User: A tryptophan, the bulkiest of side chains, sits on a helix at this site on the death-on-curing family toxin from Streptococcus constellatus.

The target: MTVYMTESYIALLNKKVIGRYSPKEEIRIISPSALNMIVNLPEQYVFGKPLYPTIFDRVAIFYIQLVKKYVFANANKRIAYLALVNFLWLNGYRFSVENKDAEDRTVNIAVQPLTDALLKECKDWIEQHCQRY

The starting minibinder: MSKEEKEKRIEENLKELIKELDKLAPEEKKEVLEKIEKLKKGKATNEEILEVFRILEGHAEALFYFVELFFDYLN

Predicted structure:
């Protein structure tokens, strides 16, 4: 039973992060349609089967899309990472990586097309760095 | 000092969370309040915390303040 990220929760994270770390930056959703798609994609079914069957599949596609789409005016990279951590945390997993590793992964995802190989690579990276709490 | 800042943040987050809990169904509010009391005493199990996350999934403000409280009480 997965607890999913919502549009409201992600938007709230963006607002809180900007308010705390860069309060002069604009708080604005550039692409509400992208945000809606990103939030709903992890729980989709095709022909009665889940499109993303495990929590790690769900978090991976969510994170990849949040990195690739410019949902917010500011703080998109930071929000993608915090949303990844929160999605896992809400589902009983503590995610831990070095900051440089997270930065390199974000850049790597941003410059590649979305393929099954990228999804698998991201899923494996997430799972490798999770611990059940 | 750092302890005082943490205690002040906990107090502020609790105040905001309680306001948001009024938007829940009464039984859900009661269950979340019970788990907050257990969290304060260091007696909330991880499964109980996960259940609160499930209750609060559709309530972004409440969920945010509860997650912050959980972090603060653990640390």
């Amino acid at each position: 039973m997965t607890v999913y990220m919502t549009e409201s929760y992600i938007a709230l994270l963006n607002k809180k992060v900007i308010g705390r770390y860069s309060p002069k930056e604009e708080i604005r959703i550039i692409s509400p349609s992208a945000l809606n798609m990103i939030v709903n994609l992890p729980e989709q079914y095709v022909f009665g089967k889940p499109l993303y069957p495990t929590i790690f599949d769900r978090v991976a596609i969510f994170y990849i899309q949040l990195v690739k789409k410019y949902v917010f005016a500011n703080a998109n990279k930071r929000i993608a990472y915090l949303a990844l951590v929160n999605f896992l945390w809400l589902n009983g997993y503590r995610f831990s990586v070095e900051n440089k590793d997270a930065e390199d992964r974000t850049v790597n995802i941003a410059v590649q097309p979305l393929t099954d190989a990228l999804l698998k690579e991201c899923k494996d990276w997430i799972e490798q760095h999770c611990q059940r709490y | 000092m750092s302890k005082e800042e943490k205690e002040k943040r906990i107090e502020e987050n609790l105040k905001e969370l309680i306001k948001e809990l009024d938007k829940l169904a009464p039984e859900e509010k009661k269950e979340v309040l019970e788990k907050i009391e257990k969290l304060k005493k260091g007696k909330a199990t991880n499964e109980e915390i996960l259940e609160v996350f499930r209750i609060l999934e559709g309530h972004a403000e409440a969920l945010f303040y509860f997650v912050e409280l959980f972090f603060d009480y653990l640390n």

How do they meet?

Expert: The binder's third and fourth helices lie across that tryptophan, target W89, and the surface around it. All structures and binding outcomes here come from a model rather than from measurement.

User: The first round changes the binder with E57→L, Y65→E and L74→F. What happens?

Expert: E57 touches target V3 and hydrogen-bonds to the Y4 backbone, Y65 grazes target K16, and L74 rests on target W89. The set is predicted to destabilize the complex greatly. No reliable placement emerges, and the blame can't be divided.

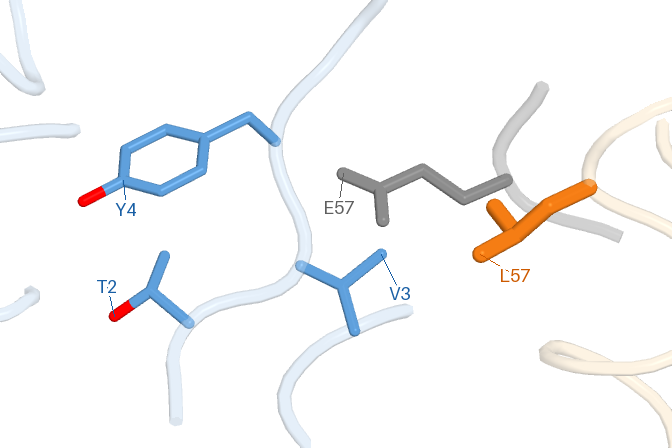
E57→L beside target T2, V3 and Y4, with the old side chain gray, the new one orange and the target's residues blue. Each close-up shows one of several predicted models, with close polar atoms joined by dashes; only those that persist from model to model count as bonds in the text.

User: And E31→K?

Expert: E31, on the second helix, has no lasting target contact. The prediction hardly moves. Lysine stays clear too, which probably explains why reversing the charge matters little.

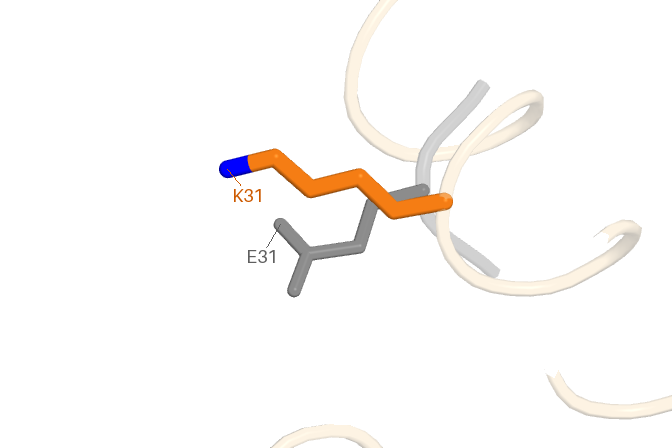
E31→K, with no target residue near enough to draw.

User: What about R54→W with E68→D?

Expert: R54 lies against target M1 and V3, while E68 forms a salt bridge with target R20. The pair comes out far behind in the prediction, with no dependable pose. Tryptophan may crowd the surface, or the shorter aspartate may miss R20.

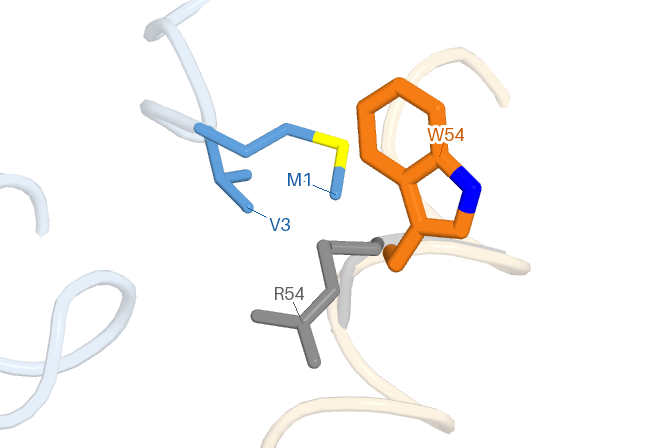
R54→W overlaid on the earlier design's pose, near target M1 and V3.

User: How does L74→K do?

Expert: L74, near the end of the fourth helix, leans on target W89. The variant is superior by the score and becomes the running best. Lysine reaches target Y133, perhaps because its long chain can lie along the ring while its charge stays in water.

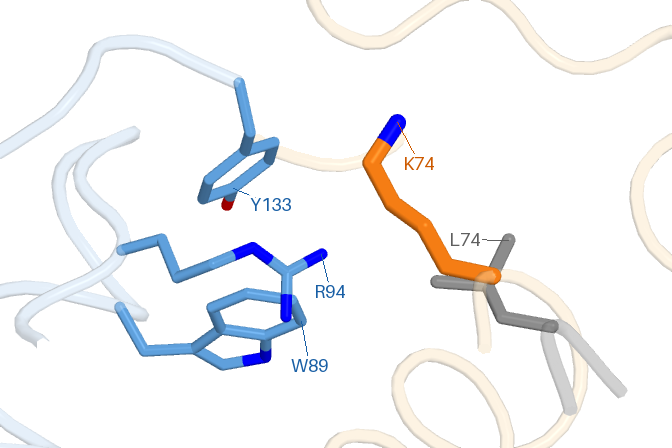
L74→K with target W89, R94 and Y133.

User: And L63→D?

Expert: L63, in the fourth helix, nestles against target Y9 and L90. This design is far less likely to bind, by the model, which can't place it reliably. Burying a charge against those hydrophobic side chains is probably costly.

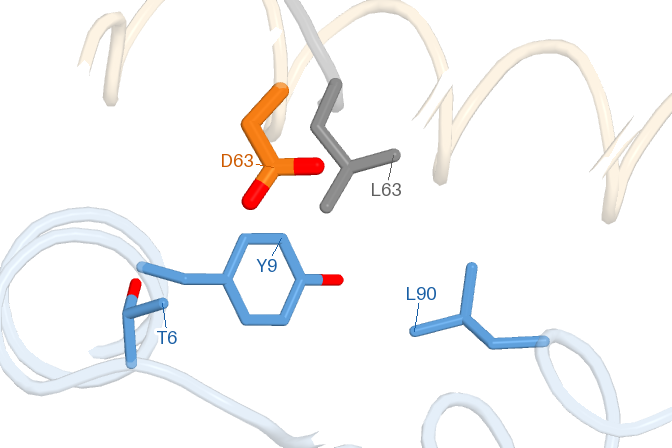
L63→D with target T6, Y9 and L90.

User: What follows from N46→R and E57→A?

Expert: N46 touches target Y133 and hydrogen-bonds to its backbone; E57 meets target V3 and Y4. Together the replacements are predicted to stabilize the complex, and both join the running best. Arginine bonds to the backbones of target G92 and Y133 and lies against both, as well as the like-charged R132. Alanine only brushes target V3 and T6. Arginine's reach may help, though its share isn't isolated.

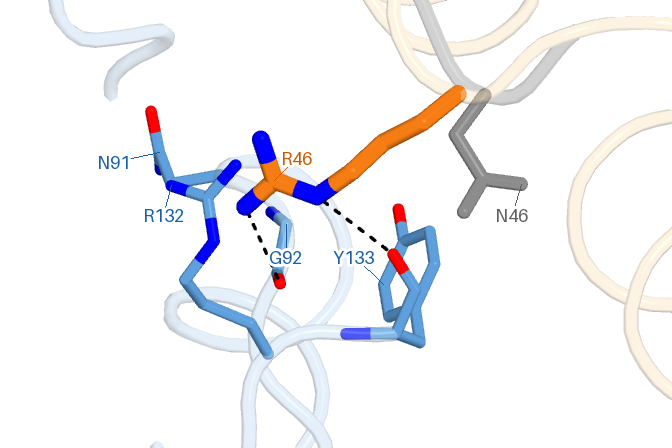
N46→R with target N91, G92, R132 and Y133.

User: How about S2→T, F71→Y and K74→E?

Expert: S2 has no steady contact, F71 sits on target W89, and K74 on target Y133. The result is about level by the score, so none is kept. Threonine stays clear, tyrosine retains W89, and glutamate skims target R94. The positive charge at binder position 74 seems dispensable, unless the effects cancel.

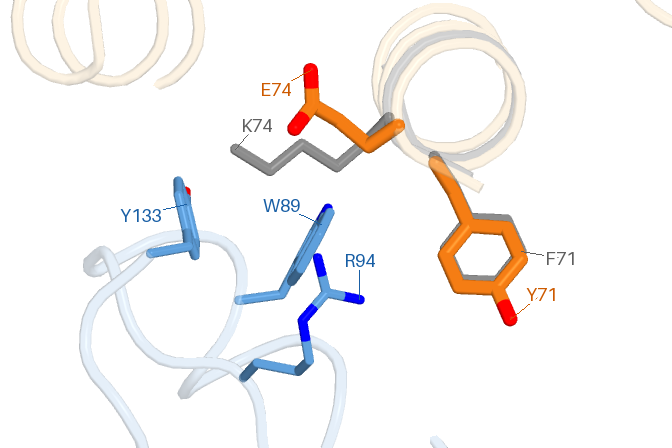
F71→Y and K74→E with target W89, R94 and Y133.

User: And E11→K, L69→I and F71→W?

Expert: Of these, only F71 steadily touches the target, at W89. The trio comes out ahead in the prediction and enters the running best. K11 and I69 stay off the interface, while W71 rests on target W89. A broader ring plausibly covers it better, but the other replacements could contribute.

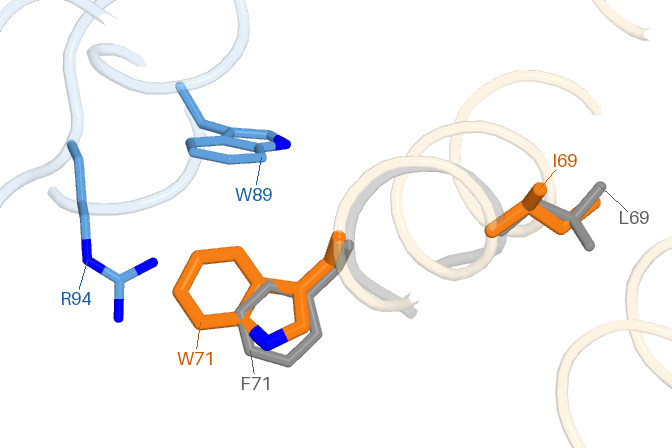
F71→W and L69→I with target W89 and R94.

User: What does R46→H do?

Expert: R46, in the third helix, engages target G92, R132 and Y133. The replacement is predicted to destabilize the complex sharply. Histidine keeps the Y133 contact and backbone bond but loses G92 and R132, suggesting it is too short to span this stretch.

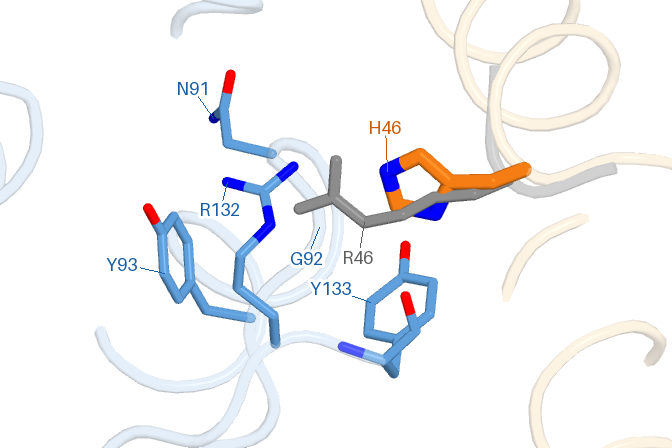
R46→H with target N91, G92, Y93, R132 and Y133.

User: And L50→R, R54→Q and A60→G?

Expert: L50 touches target N91, R54 target V3, and A60 target S8 and Y9. The combination is far inferior by the score, and its pose is uncertain. Glycine may loosen the fourth helix, though any of these could be responsible.

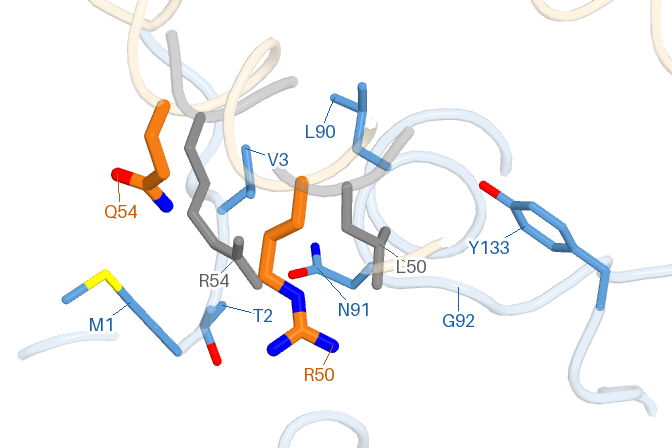
L50→R and R54→Q with target M1, T2, V3, L90, N91, G92 and Y133.

User: What about R46→A, F53→Q and Y65→Q?

Expert: R46 spans target G92, R132 and Y133, F53 covers target W89 and L90, and Y65 grazes target K16. Binding becomes much less likely, by the model. A46 loses steady contact, Q53 touches L90 and bonds to its backbone but leaves W89, and Q65 still grazes K16. Binder K74 also leaves W89, while binder V67 reaches it and binder E61 gains a salt bridge with K16. Losing arginine's backbone bonds is a plausible cause.

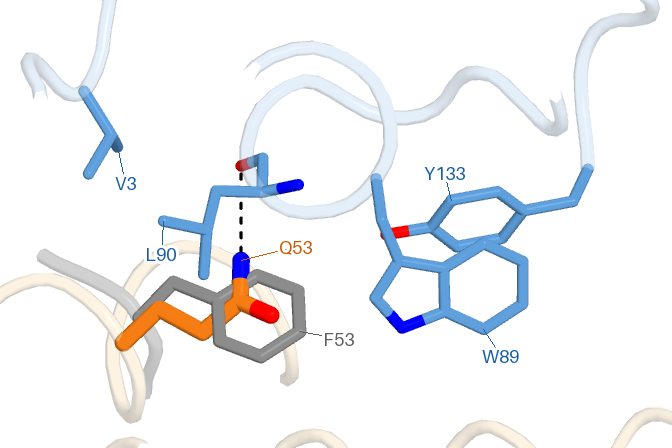
F53→Q with target V3, W89, L90 and Y133.

User: How do E61→F, F64→E and W71→M fare?

Expert: E61 touches target L12, F64 lies across target L12, L13 and K16, and W71 meets target W89. They fall far behind in the prediction, without a trustworthy placement. Removing aromatic cover from both hydrophobic patches may be the trouble.

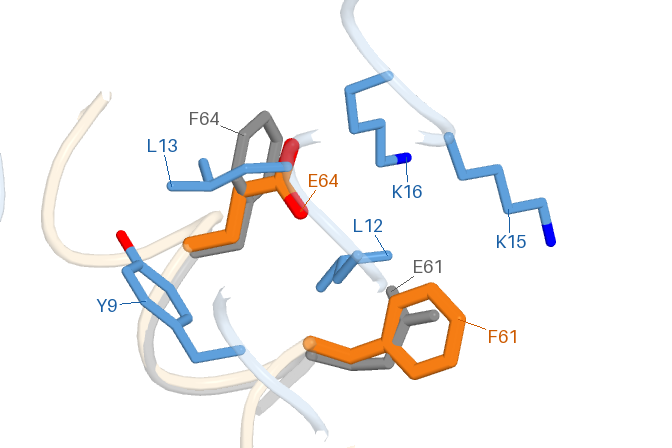
F64→E and E61→F overlaid on the earlier design's pose, near target Y9, L12, L13, K15 and K16.

User: And R54→E, F70→M and W71→F?

Expert: R54 contacts target V3; F70 and W71 both meet target W89, with F70 also reaching Y133. By the score, the variant is greatly inferior. E54 keeps V3, M70 and F71 keep W89, and binder V67 joins them, but M70 misses Y133. Reduced ring surface or the charge reversal could be responsible.

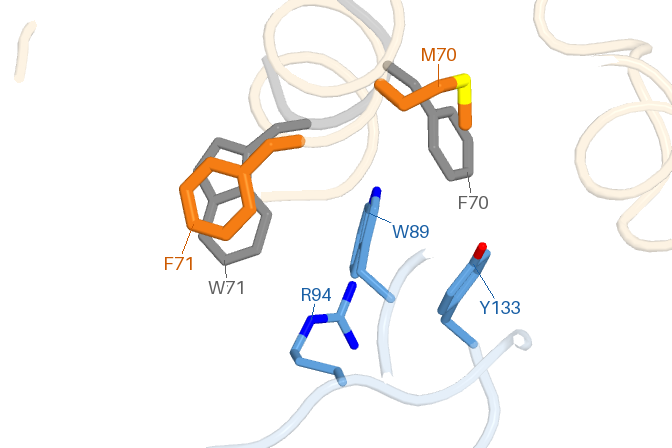
F70→M and W71→F with target W89, R94 and Y133.

User: What comes of F53→L, A57→L and E68→M?

Expert: F53 covers target W89 and L90, A57 brushes target V3 and T6, and E68 now only grazes target R20. A large destabilization of the complex is predicted. L53 keeps just L90, L57 presses on V3, and M68 still grazes R20. Binder A60 loses S8 and binder K74 loses Y133, while binder I49 gains Y133 and binder E61 pairs with K16. The bulkier L57 may shift the helices, but that isn't isolated.

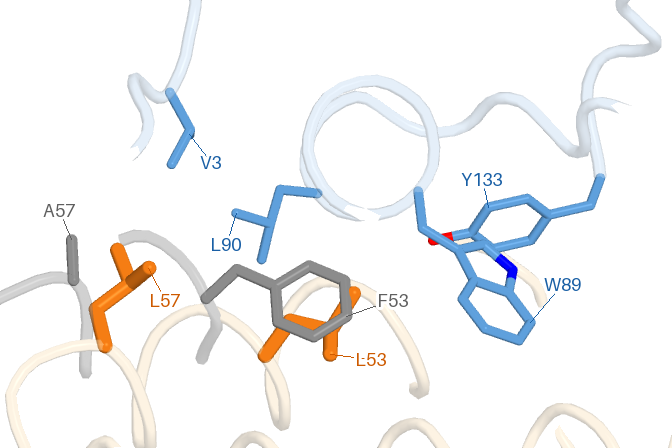
F53→L and A57→L with target V3, W89, L90 and Y133.

User: And F53→A alone?

Expert: F53, in the third helix, lies on target W89 and L90. The design is about as likely to bind, by the model, and the running best stands. Alanine still touches both. Binder I49 gains W89 and Y133 as binder K74 loses them, and binder L50 reaches G92. Neighbors apparently make up for the missing ring.

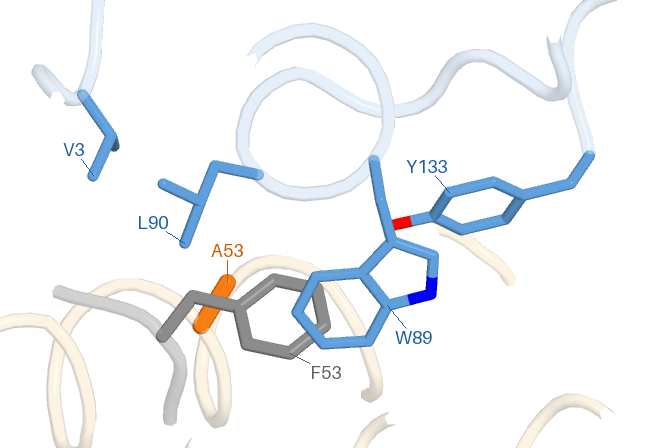
F53→A with target V3, W89, L90 and Y133.

User: What about F70→R?

Expert: F70, in the fourth helix, meets target W89 and Y133. Arginine comes out behind in the prediction. It touches both residues, so the contacts don't explain the drop; a charged, flexible chain may suit these rings less well.

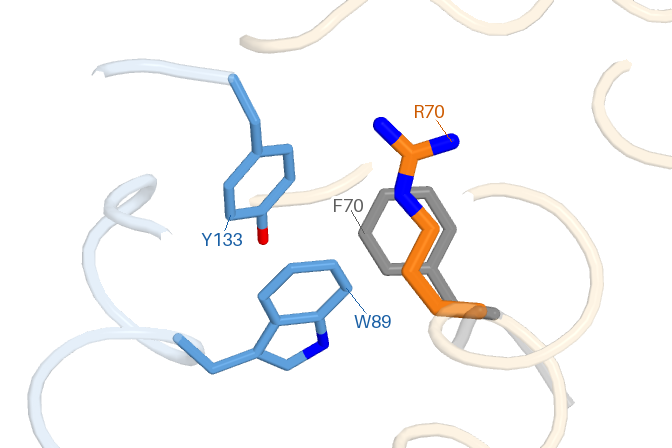
F70→R with target W89 and Y133.

User: And F70→W?

Expert: The starting point is again phenylalanine against target W89 and Y133. Tryptophan is inferior by the score. It keeps both contacts, and binder L50 and V67 gain G92 and W89 respectively, but binder K74 loses W89 and Y133. The larger ring may crowd the lysine out.

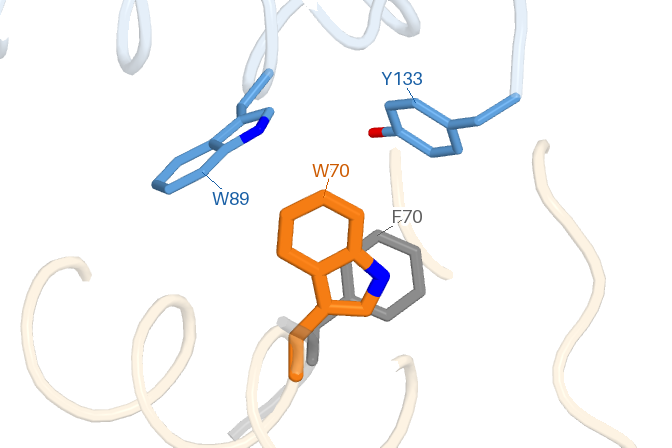
F70→W with target W89 and Y133.

User: How does F53→Y with A60→W turn out?

Expert: F53 rests on target W89 and L90, and A60 sits close against target S8 and Y9. The pair is predicted to destabilize the complex severely, leaving no credible pose. Tryptophan may not fit where alanine does, although tyrosine's hydroxyl could also interfere.

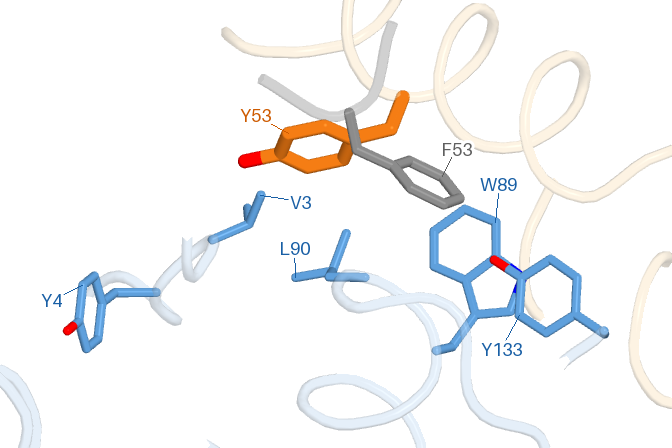
F53→Y with target V3, Y4, W89, L90 and Y133.

User: And L50→Q with A60→H?

Expert: L50 leans on target N91, and A60 on target S8 and Y9. The variant trails far behind in the prediction. Q50 scarcely reaches N91, while H60 keeps its partners and adds L12. Binder R46 loses G92 and no longer lies against Y133, suggesting that either replacement may disturb the fit farther along.

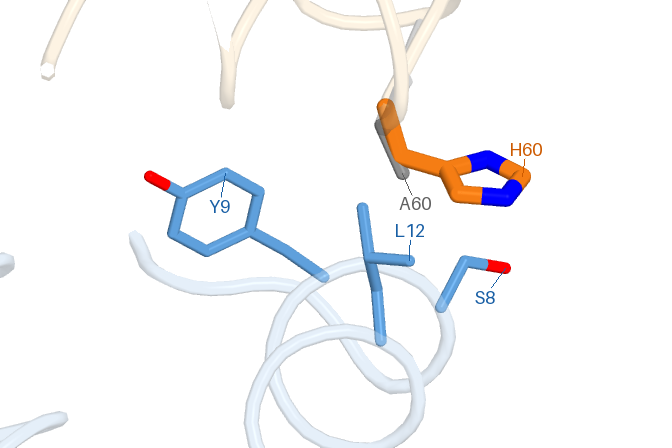
A60→H with target S8, Y9 and L12.

User: Which design is best overall?

Expert: The one carrying E11→K, N46→R, E57→A, L69→I, F71→W and L74→K. It is far superior to the start by the score, and its interface is confidently predicted.

Its sequence: MSKEEKEKRIKENLKELIKELDKLAPEEKKEVLEKIEKLKKGKATREEILEVFRILAGHAEALFYFVEIFWDYKN

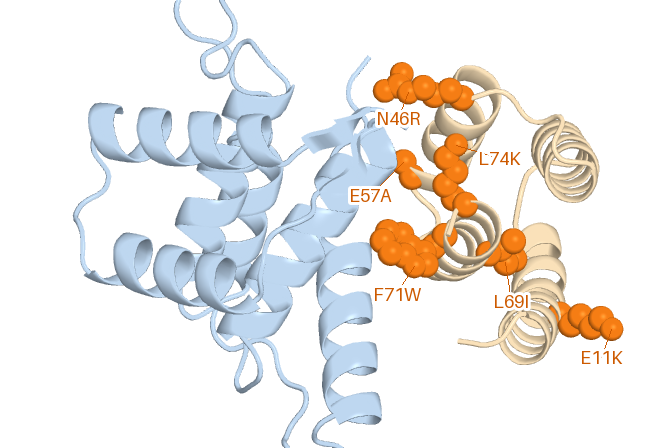
The final complex, with the target pale blue, the binder pale orange and side chains that differ from the start as orange spheres.

User: What does this target want from a binder?

Expert: The predictions favor aromatic cover on target W89: phenylalanine at binder position 70, which also meets target Y133, and probably tryptophan at 71. Lysine beats leucine at binder position 74, though its charge may be optional. Binder F53 touches W89 too, but alanine serves about as well.

At binder position 46, they favor arginine, long enough to hydrogen-bond to the backbones of target G92 and Y133. Binder L63 against target Y9 and L90 calls for a hydrophobic side chain, as F64 against target L12 and L13 probably does. Evidence from combined replacements also supports keeping binder L50, R54 and the small A57 and A60.

The clearest things to avoid, by the model, are aspartate at binder position 63, histidine at 46, and arginine or tryptophan at 70. Bulky residues at 57 and 60 also look risky, although they never appear alone.